# Mutating a nanobody against histidinol-phosphatase

The target is histidinol-phosphatase from Bacillota: MLVDGHMHLENGPLTKEYVMEFINEAYKQGFDRIQILDHTHRFKEFEVIYQDVKEASDQQREWLANKKMKFKDTLSSYVRLINEVKAEELPIEVLFGLEVCYVPEYKEEIRRILEPYQFDFLVGAIHSIDGLLYDMPWSKELLWEKYNVDDIYHRYYELIFDLVKSDLFTQLAHPDTIKMFGYYPTYDLKPTYHELAELLVEHHVKGECNTGCYYRYHHPDKGLSKELLDIFKEHHVDIITASDAHKPADVGTCIKDIYKLCQYD

The starting nanobody, numbered sequentially along its chain, is: QVQLVESGGGLVQAGGSLRLSCAASRSIYIIVIMGWYRQAPGKQRELVADITYHGFTDYADSVKGRFTIARDNAKNTAYLQMNSLKPEDTAVYYCNAVLSENLARMLWGQGTQVTVSS

All structures and outcomes here are computed, so they are plausible predictions that no measurement has checked.

## Round 1

The binder takes three mutations: phenylalanine 56 to leucine, leucine 103 to isoleucine and arginine 105 to tyrosine. On the target, Phe56 rests against Lys44 and Glu45, Leu103 nestles among Val79, Tyr117, Gln118 and Phe119, and Arg105 grazes Asn83. Is the predicted effect on affinity positive, negative or null?

Strongly negative. The variant cannot be placed reliably on the target, and no single mutation can be blamed.

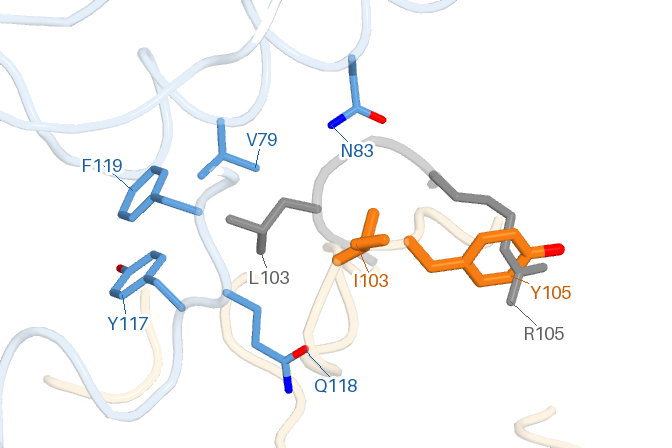
Binder mutations leucine 103 to isoleucine and arginine 105 to tyrosine are overlaid on the earlier pose, with old side chains gray, new ones orange, and target residues including Val79, Asn83 and Tyr117 blue. Each close-up shows one of several predicted models, with close polar atoms joined by dashes; the text follows the consensus of the predictions, so the two can differ.

## Round 2

Leucine 103 to isoleucine now comes with threonine 52 to tryptophan and glutamate 101 to glutamine. Thr52 brushes the target's Glu45, Ser76 and Tyr117, and Glu101 its Gln118. Does this strengthen or weaken the modelled complex?

It weakens it greatly, leaving no dependable pose. Both variants so far carry Ile103, whose early branching may fit poorly, but neither isolates it.

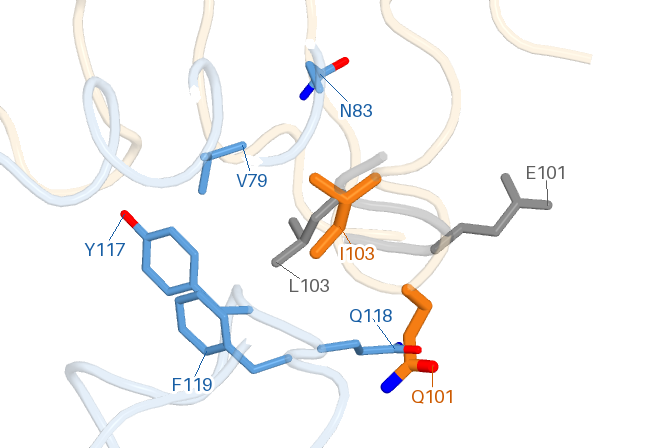
Leucine 103 to isoleucine and glutamate 101 to glutamine are overlaid on the earlier pose, near target Val79, Tyr117 and Gln118.

## Round 3

Besides its side-chain packing, Leu103 in CDR3 makes a backbone hydrogen bond to the target's Asn83. If the binder carried only leucine 103 to methionine, would predicted binding get stronger?

No, it would weaken sharply, with no settled binding position. Methionine is also hydrophobic, so this site probably selects for shape as well as greasiness.

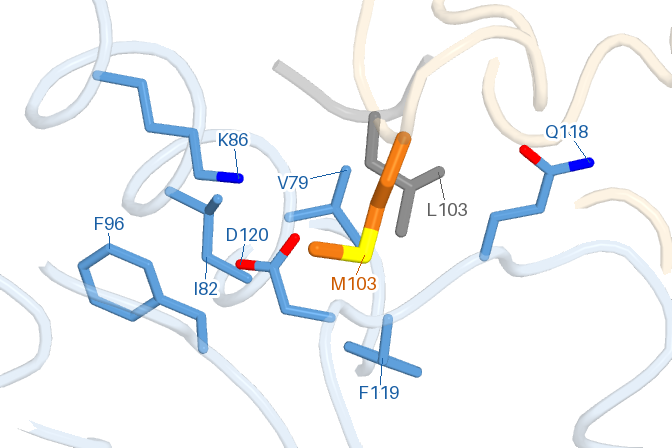
Leucine 103 to methionine is shown with target Val79, Ile82, Lys86 and Phe119.

## Round 4

This round combines isoleucine 33 to arginine, threonine 52 to serine and serine 100 to threonine. Ile33 lies against the target's Ser76 and Val79, Ser100 against its Pro116, and Thr52 makes only glancing contact. Is the target expected to be bound less tightly?

Yes, far less tightly, and no credible pose emerges. A charge beside the target's nonpolar Val79 could be costly, though the other mutations may contribute.

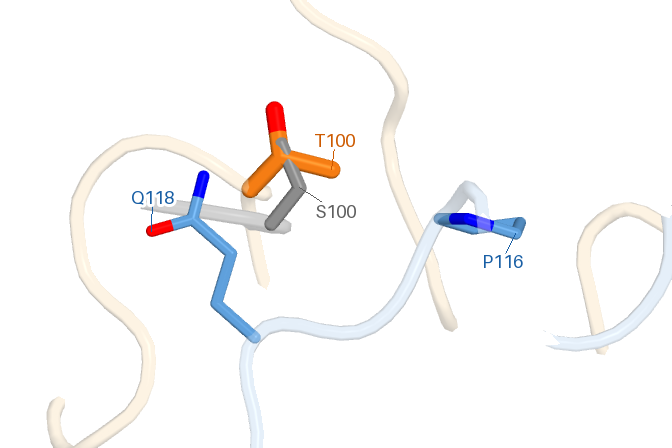
Serine 100 to threonine is overlaid on the earlier pose, beside target Pro116 and Gln118.

## Round 5

Next come isoleucine 33 to alanine, asparagine 96 to arginine and serine 100 to glutamine. Ile33 and Ser100 sit as before, while Asn96 has no lasting target contact. How does predicted binding shift, if at all?

Steeply downward, with the binder's placement again uncertain. Alanine may cover the target's Val79 too thinly, but the three effects cannot be separated.

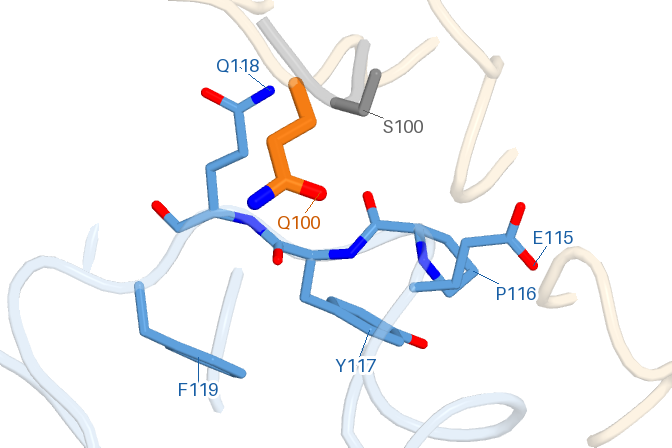
Serine 100 to glutamine is overlaid on the earlier pose, along target Glu115 to Phe119.

## Round 6

The mutations are threonine 52 to aspartate, arginine 105 to lysine and methionine 106 to serine. Thr52 and Arg105 sit at the margins, while Met106 leans on the target's Arg80 and Asn83 and bonds to Asn83 through its backbone. True or false: predicted binding changes very little.

False; it improves, and this becomes the baseline. Asp52 hydrogen-bonds to the target's Tyr117, despite the like charge of the target's Glu45 nearby. Ser106 hydrogen-bonds to Asn83, which Lys105 only skims. The new bonds may explain the gain, but the credit is shared.

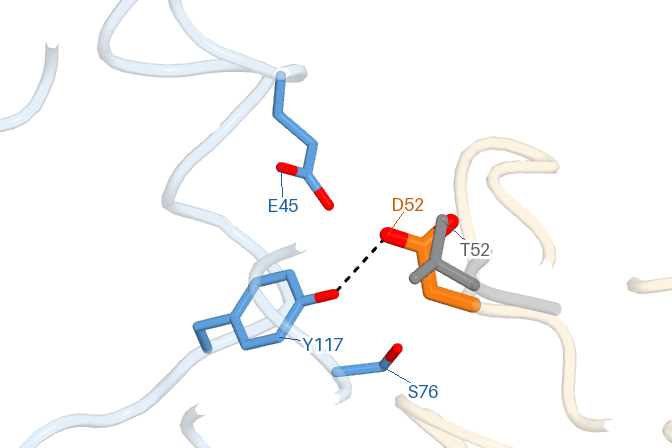
Threonine 52 to aspartate is shown with target Glu45, Ser76 and Tyr117.

## Round 7

Leucine 103, still among the target's Val79, Tyr117, Gln118 and Phe119, changes to phenylalanine. Is the computed effect on affinity positive, negative or null?

Positive, and Phe103 joins the baseline. It keeps leucine's contacts and also reaches the target's Ile82. A broad, rigid ring probably fills this hydrophobic site better than leucine, isoleucine or flexible methionine.

Elsewhere, the target's Arg80 trades a salt bridge with binder Asp58 for hydrogen bonds with binder Tyr37 and Asn96. Binder Val98 eases off the target's Val79.

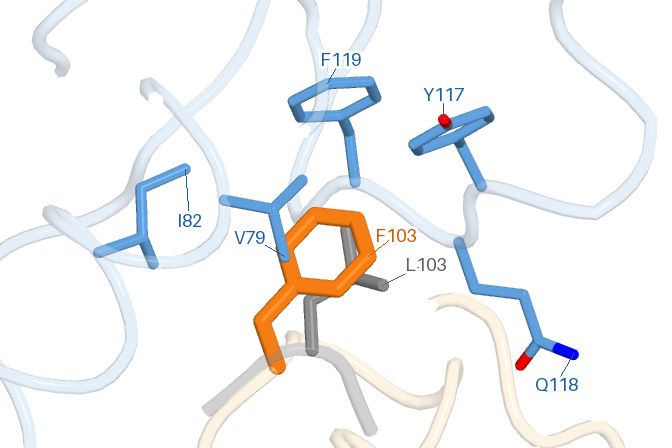
Leucine 103 to phenylalanine is shown with target Val79, Ile82, Tyr117, Gln118 and Phe119.

## Round 8

In this baseline, binder Ser100 hydrogen-bonds to the backbone of the target's Pro116 and Gln118. Does serine 100 to arginine strengthen or weaken the predicted complex?

It weakens it. Arg100 lies along the target's Pro116 to Gln118 and bonds to Gln118 and the Glu115 backbone. However, serine's backbone pairing disappears, as do binder Asn102's bonds to the target's Lys86 and Gln118. A small side chain seems to let CDR3 lie close against this target loop.

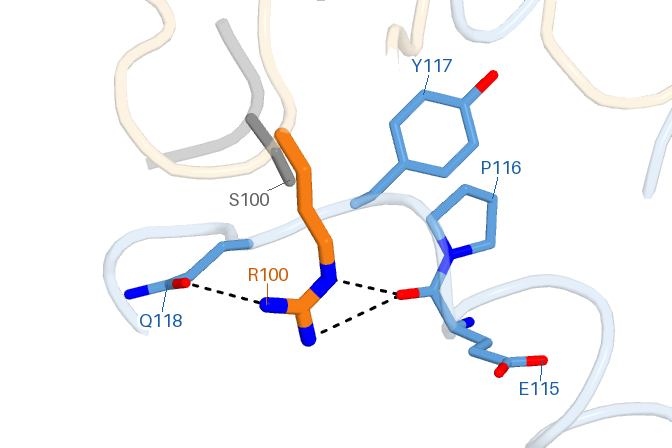
Serine 100 to arginine is shown with target Glu115, Pro116, Tyr117 and Gln118.

## Round 9

Binder Glu101 only grazes the target's Gln118. With glutamate 101 to alanine, would modelled binding get stronger?

No, it would weaken. Ala101 is equally peripheral, but binder Ser100 loses its bonds to the target's Pro116 and Gln118. Binder Asn102 gains bonds to the target's Gln118 and Asp120, apparently without compensating. Glutamate may help hold CDR3 in shape.

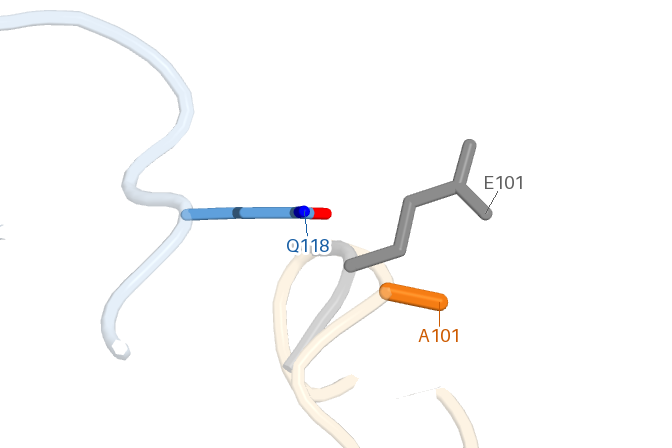
Glutamate 101 to alanine is shown beside target Gln118.

## Round 10

Binder Gly35, in CDR1, lies just within reach of the target's Arg80. Is the target predicted to be bound less tightly after glycine 35 to alanine?

No, about equally tightly, so the baseline stands. Ala35 makes no steady target contact. Binder Tyr37 and Asn96 release Arg80, while binder Val98 settles onto the target's Val79 and Asn83. These shifts may cancel out.

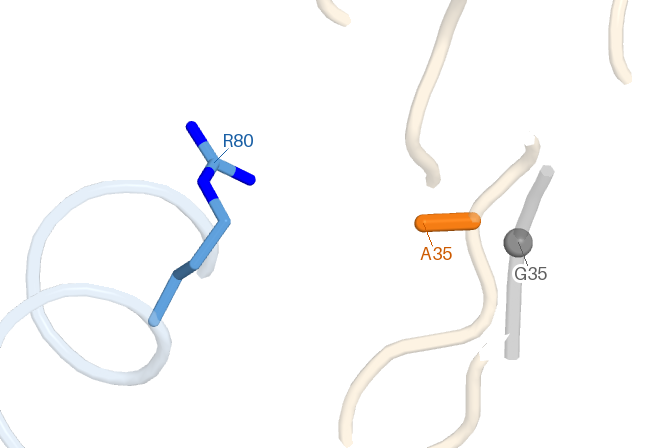
Glycine 35 to alanine is shown near target Arg80.

## Round 11

The same glycine, at the edge of the target's Arg80, takes a ring. How does computed binding shift with glycine 35 to phenylalanine?

Far downward. Phe35 presses on Arg80, which loses its salt bridge with binder Asp50 and its packing with binder Tyr37. Binder Ile30 also leaves the target's Pro116. There seems to be room for a methyl group here, whereas a ring disrupts the charge pair.

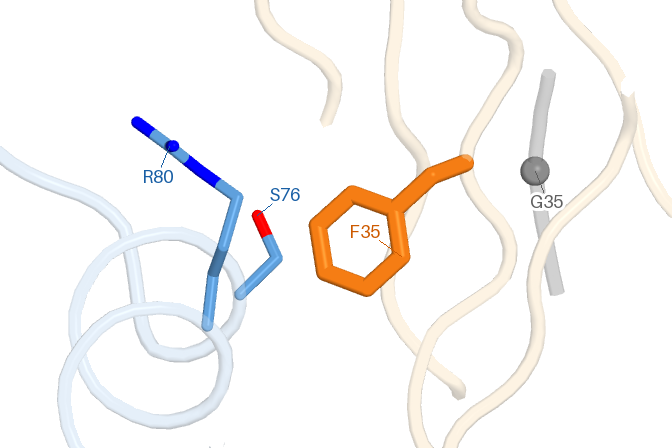
Glycine 35 to phenylalanine is shown with target Ser76 and Arg80.

## Round 12

Binder Val32, in CDR1, rests on the target's Tyr117. True or false: valine 32 to leucine changes predicted binding very little.

False; it deteriorates badly. Leu32 touches more of the target, adding Val79 and Pro116, but binder Ser100 loses its bonds to Pro116 and Gln118. The longer side chain probably nudges CDR3 out of register.

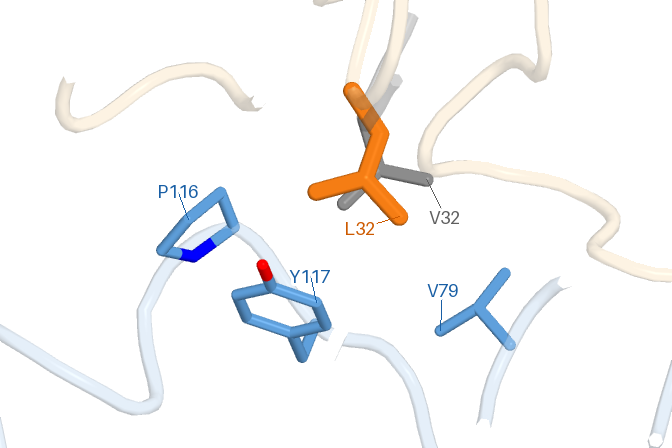
Valine 32 to leucine is shown with target Val79, Pro116 and Tyr117.

## Round 13

CDR3 takes valine 98 to serine, asparagine 102 to proline and serine 106 to aspartate. Val98 lightly touches the target's Val79 and Arg80, and Ser106, in this baseline, its Asn83. Asn102 makes backbone bonds to the target's Lys86 and Gln118 and rests on its Asp120. Is the expected effect on affinity positive, negative or null?

Heavily negative, with no trustworthy pose. Proline restricts the backbone and lacks an amide hydrogen to donate, making it a suspect, though it is not tested alone.

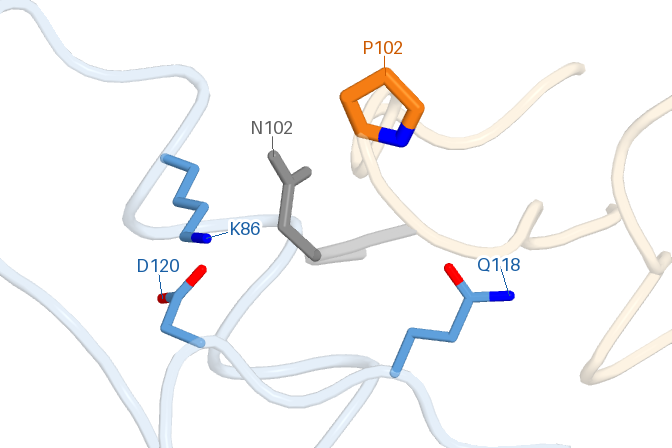
Asparagine 102 to proline is overlaid on the earlier pose, near target Lys86, Gln118 and Asp120.

## Round 14

Binder Val98 has only a faint hold on the target's Val79 and Arg80. Does valine 98 to tryptophan strengthen or weaken the modelled complex?

It weakens it severely. Trp98 lies against the target's Val79 and Asn83, while Arg80 switches from binder Tyr37 and Asn96 to Asp58. Crowding is possible, but the contacts do not explain so large a drop, since round 10 gives up the same Arg80 contacts harmlessly.

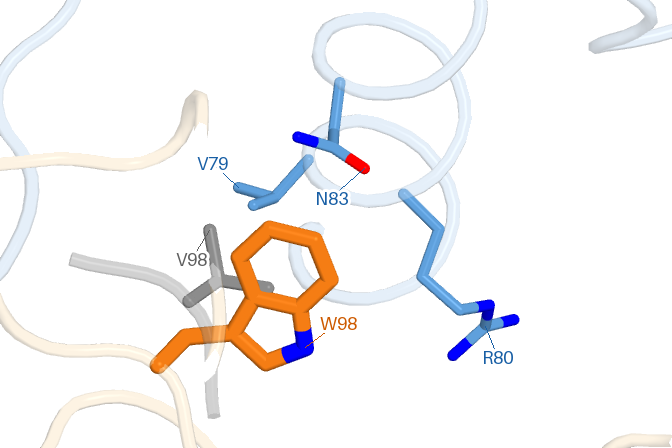
Valine 98 to tryptophan is shown with target Val79, Arg80 and Asn83.

## Round 15

Binder Tyr53, in CDR2, sits against the target's Pro116. With tyrosine 53 to threonine, would predicted binding get stronger?

Yes, it would, and the mutation is kept. Thr53 still meets Pro116, binder Ile30 leaves it, and binder Val98 regains the target's Val79. The smaller residue may let the binder seat better, although the contacts offer little explanation.

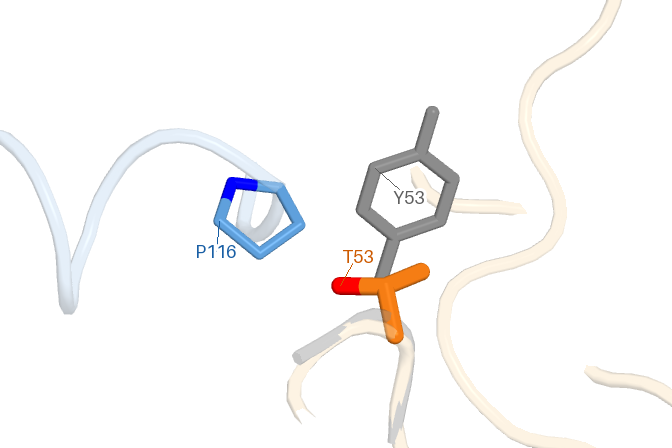
Tyrosine 53 to threonine is shown beside target Pro116.

## What does this target want from a binder?

The best design carries Asp52, Thr53, Phe103, Lys105 and Ser106. It is predicted to bind far better than the start, with a confidently modelled interface.

Its sequence is: QVQLVESGGGLVQAGGSLRLSCAASRSIYIIVIMGWYRQAPGKQRELVADIDTHGFTDYADSVKGRFTIARDNAKNTAYLQMNSLKPEDTAVYYCNAVLSENFAKSLWGQGTQVTVSS

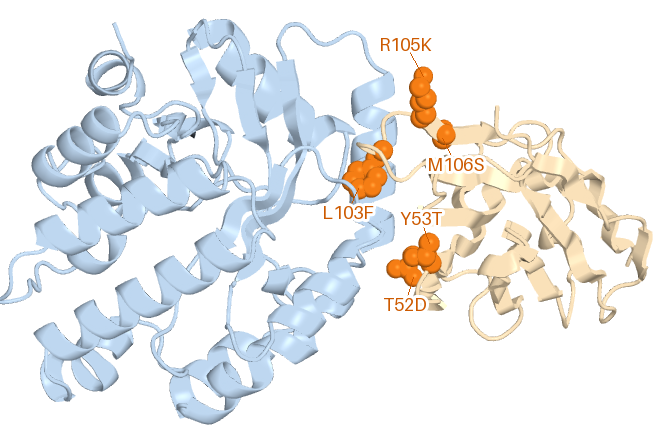
The final complex shows the target in pale blue and the binder in pale orange, with side chains that differ from the start as orange spheres.

The predictions favor an aromatic ring at binder position 103, set among the target's Val79, Ile82, Tyr117 and Phe119. They favor a small serine at binder position 100, with Glu101 and Asn102 retained, so that CDR3 pairs with the target's backbone around Gln118. Compact residues suit binder positions 32 and 53, against the target's Pro116, and 98, against its Val79.

On the polar side, they favor keeping binder Asp50 paired with the target's Arg80, with glycine or alanine at binder position 35 leaving room. Binder Asp52 and Ser106 supply hydrogen bonds to the target's Tyr117 and Asn83, though they are only tested together with Lys105. Binder Ile33, His54 and Phe56 also stay in contact, at the target's Val79, Arg112 and Lys44 respectively, but none is varied alone.

The predictions argue against methionine at binder position 103, alanine at 101, and bulky replacements at 32, 35, 98 and 100. A larger side chain that touches more of the target can cost the backbone bonds or salt bridge that appear to hold the binder in place.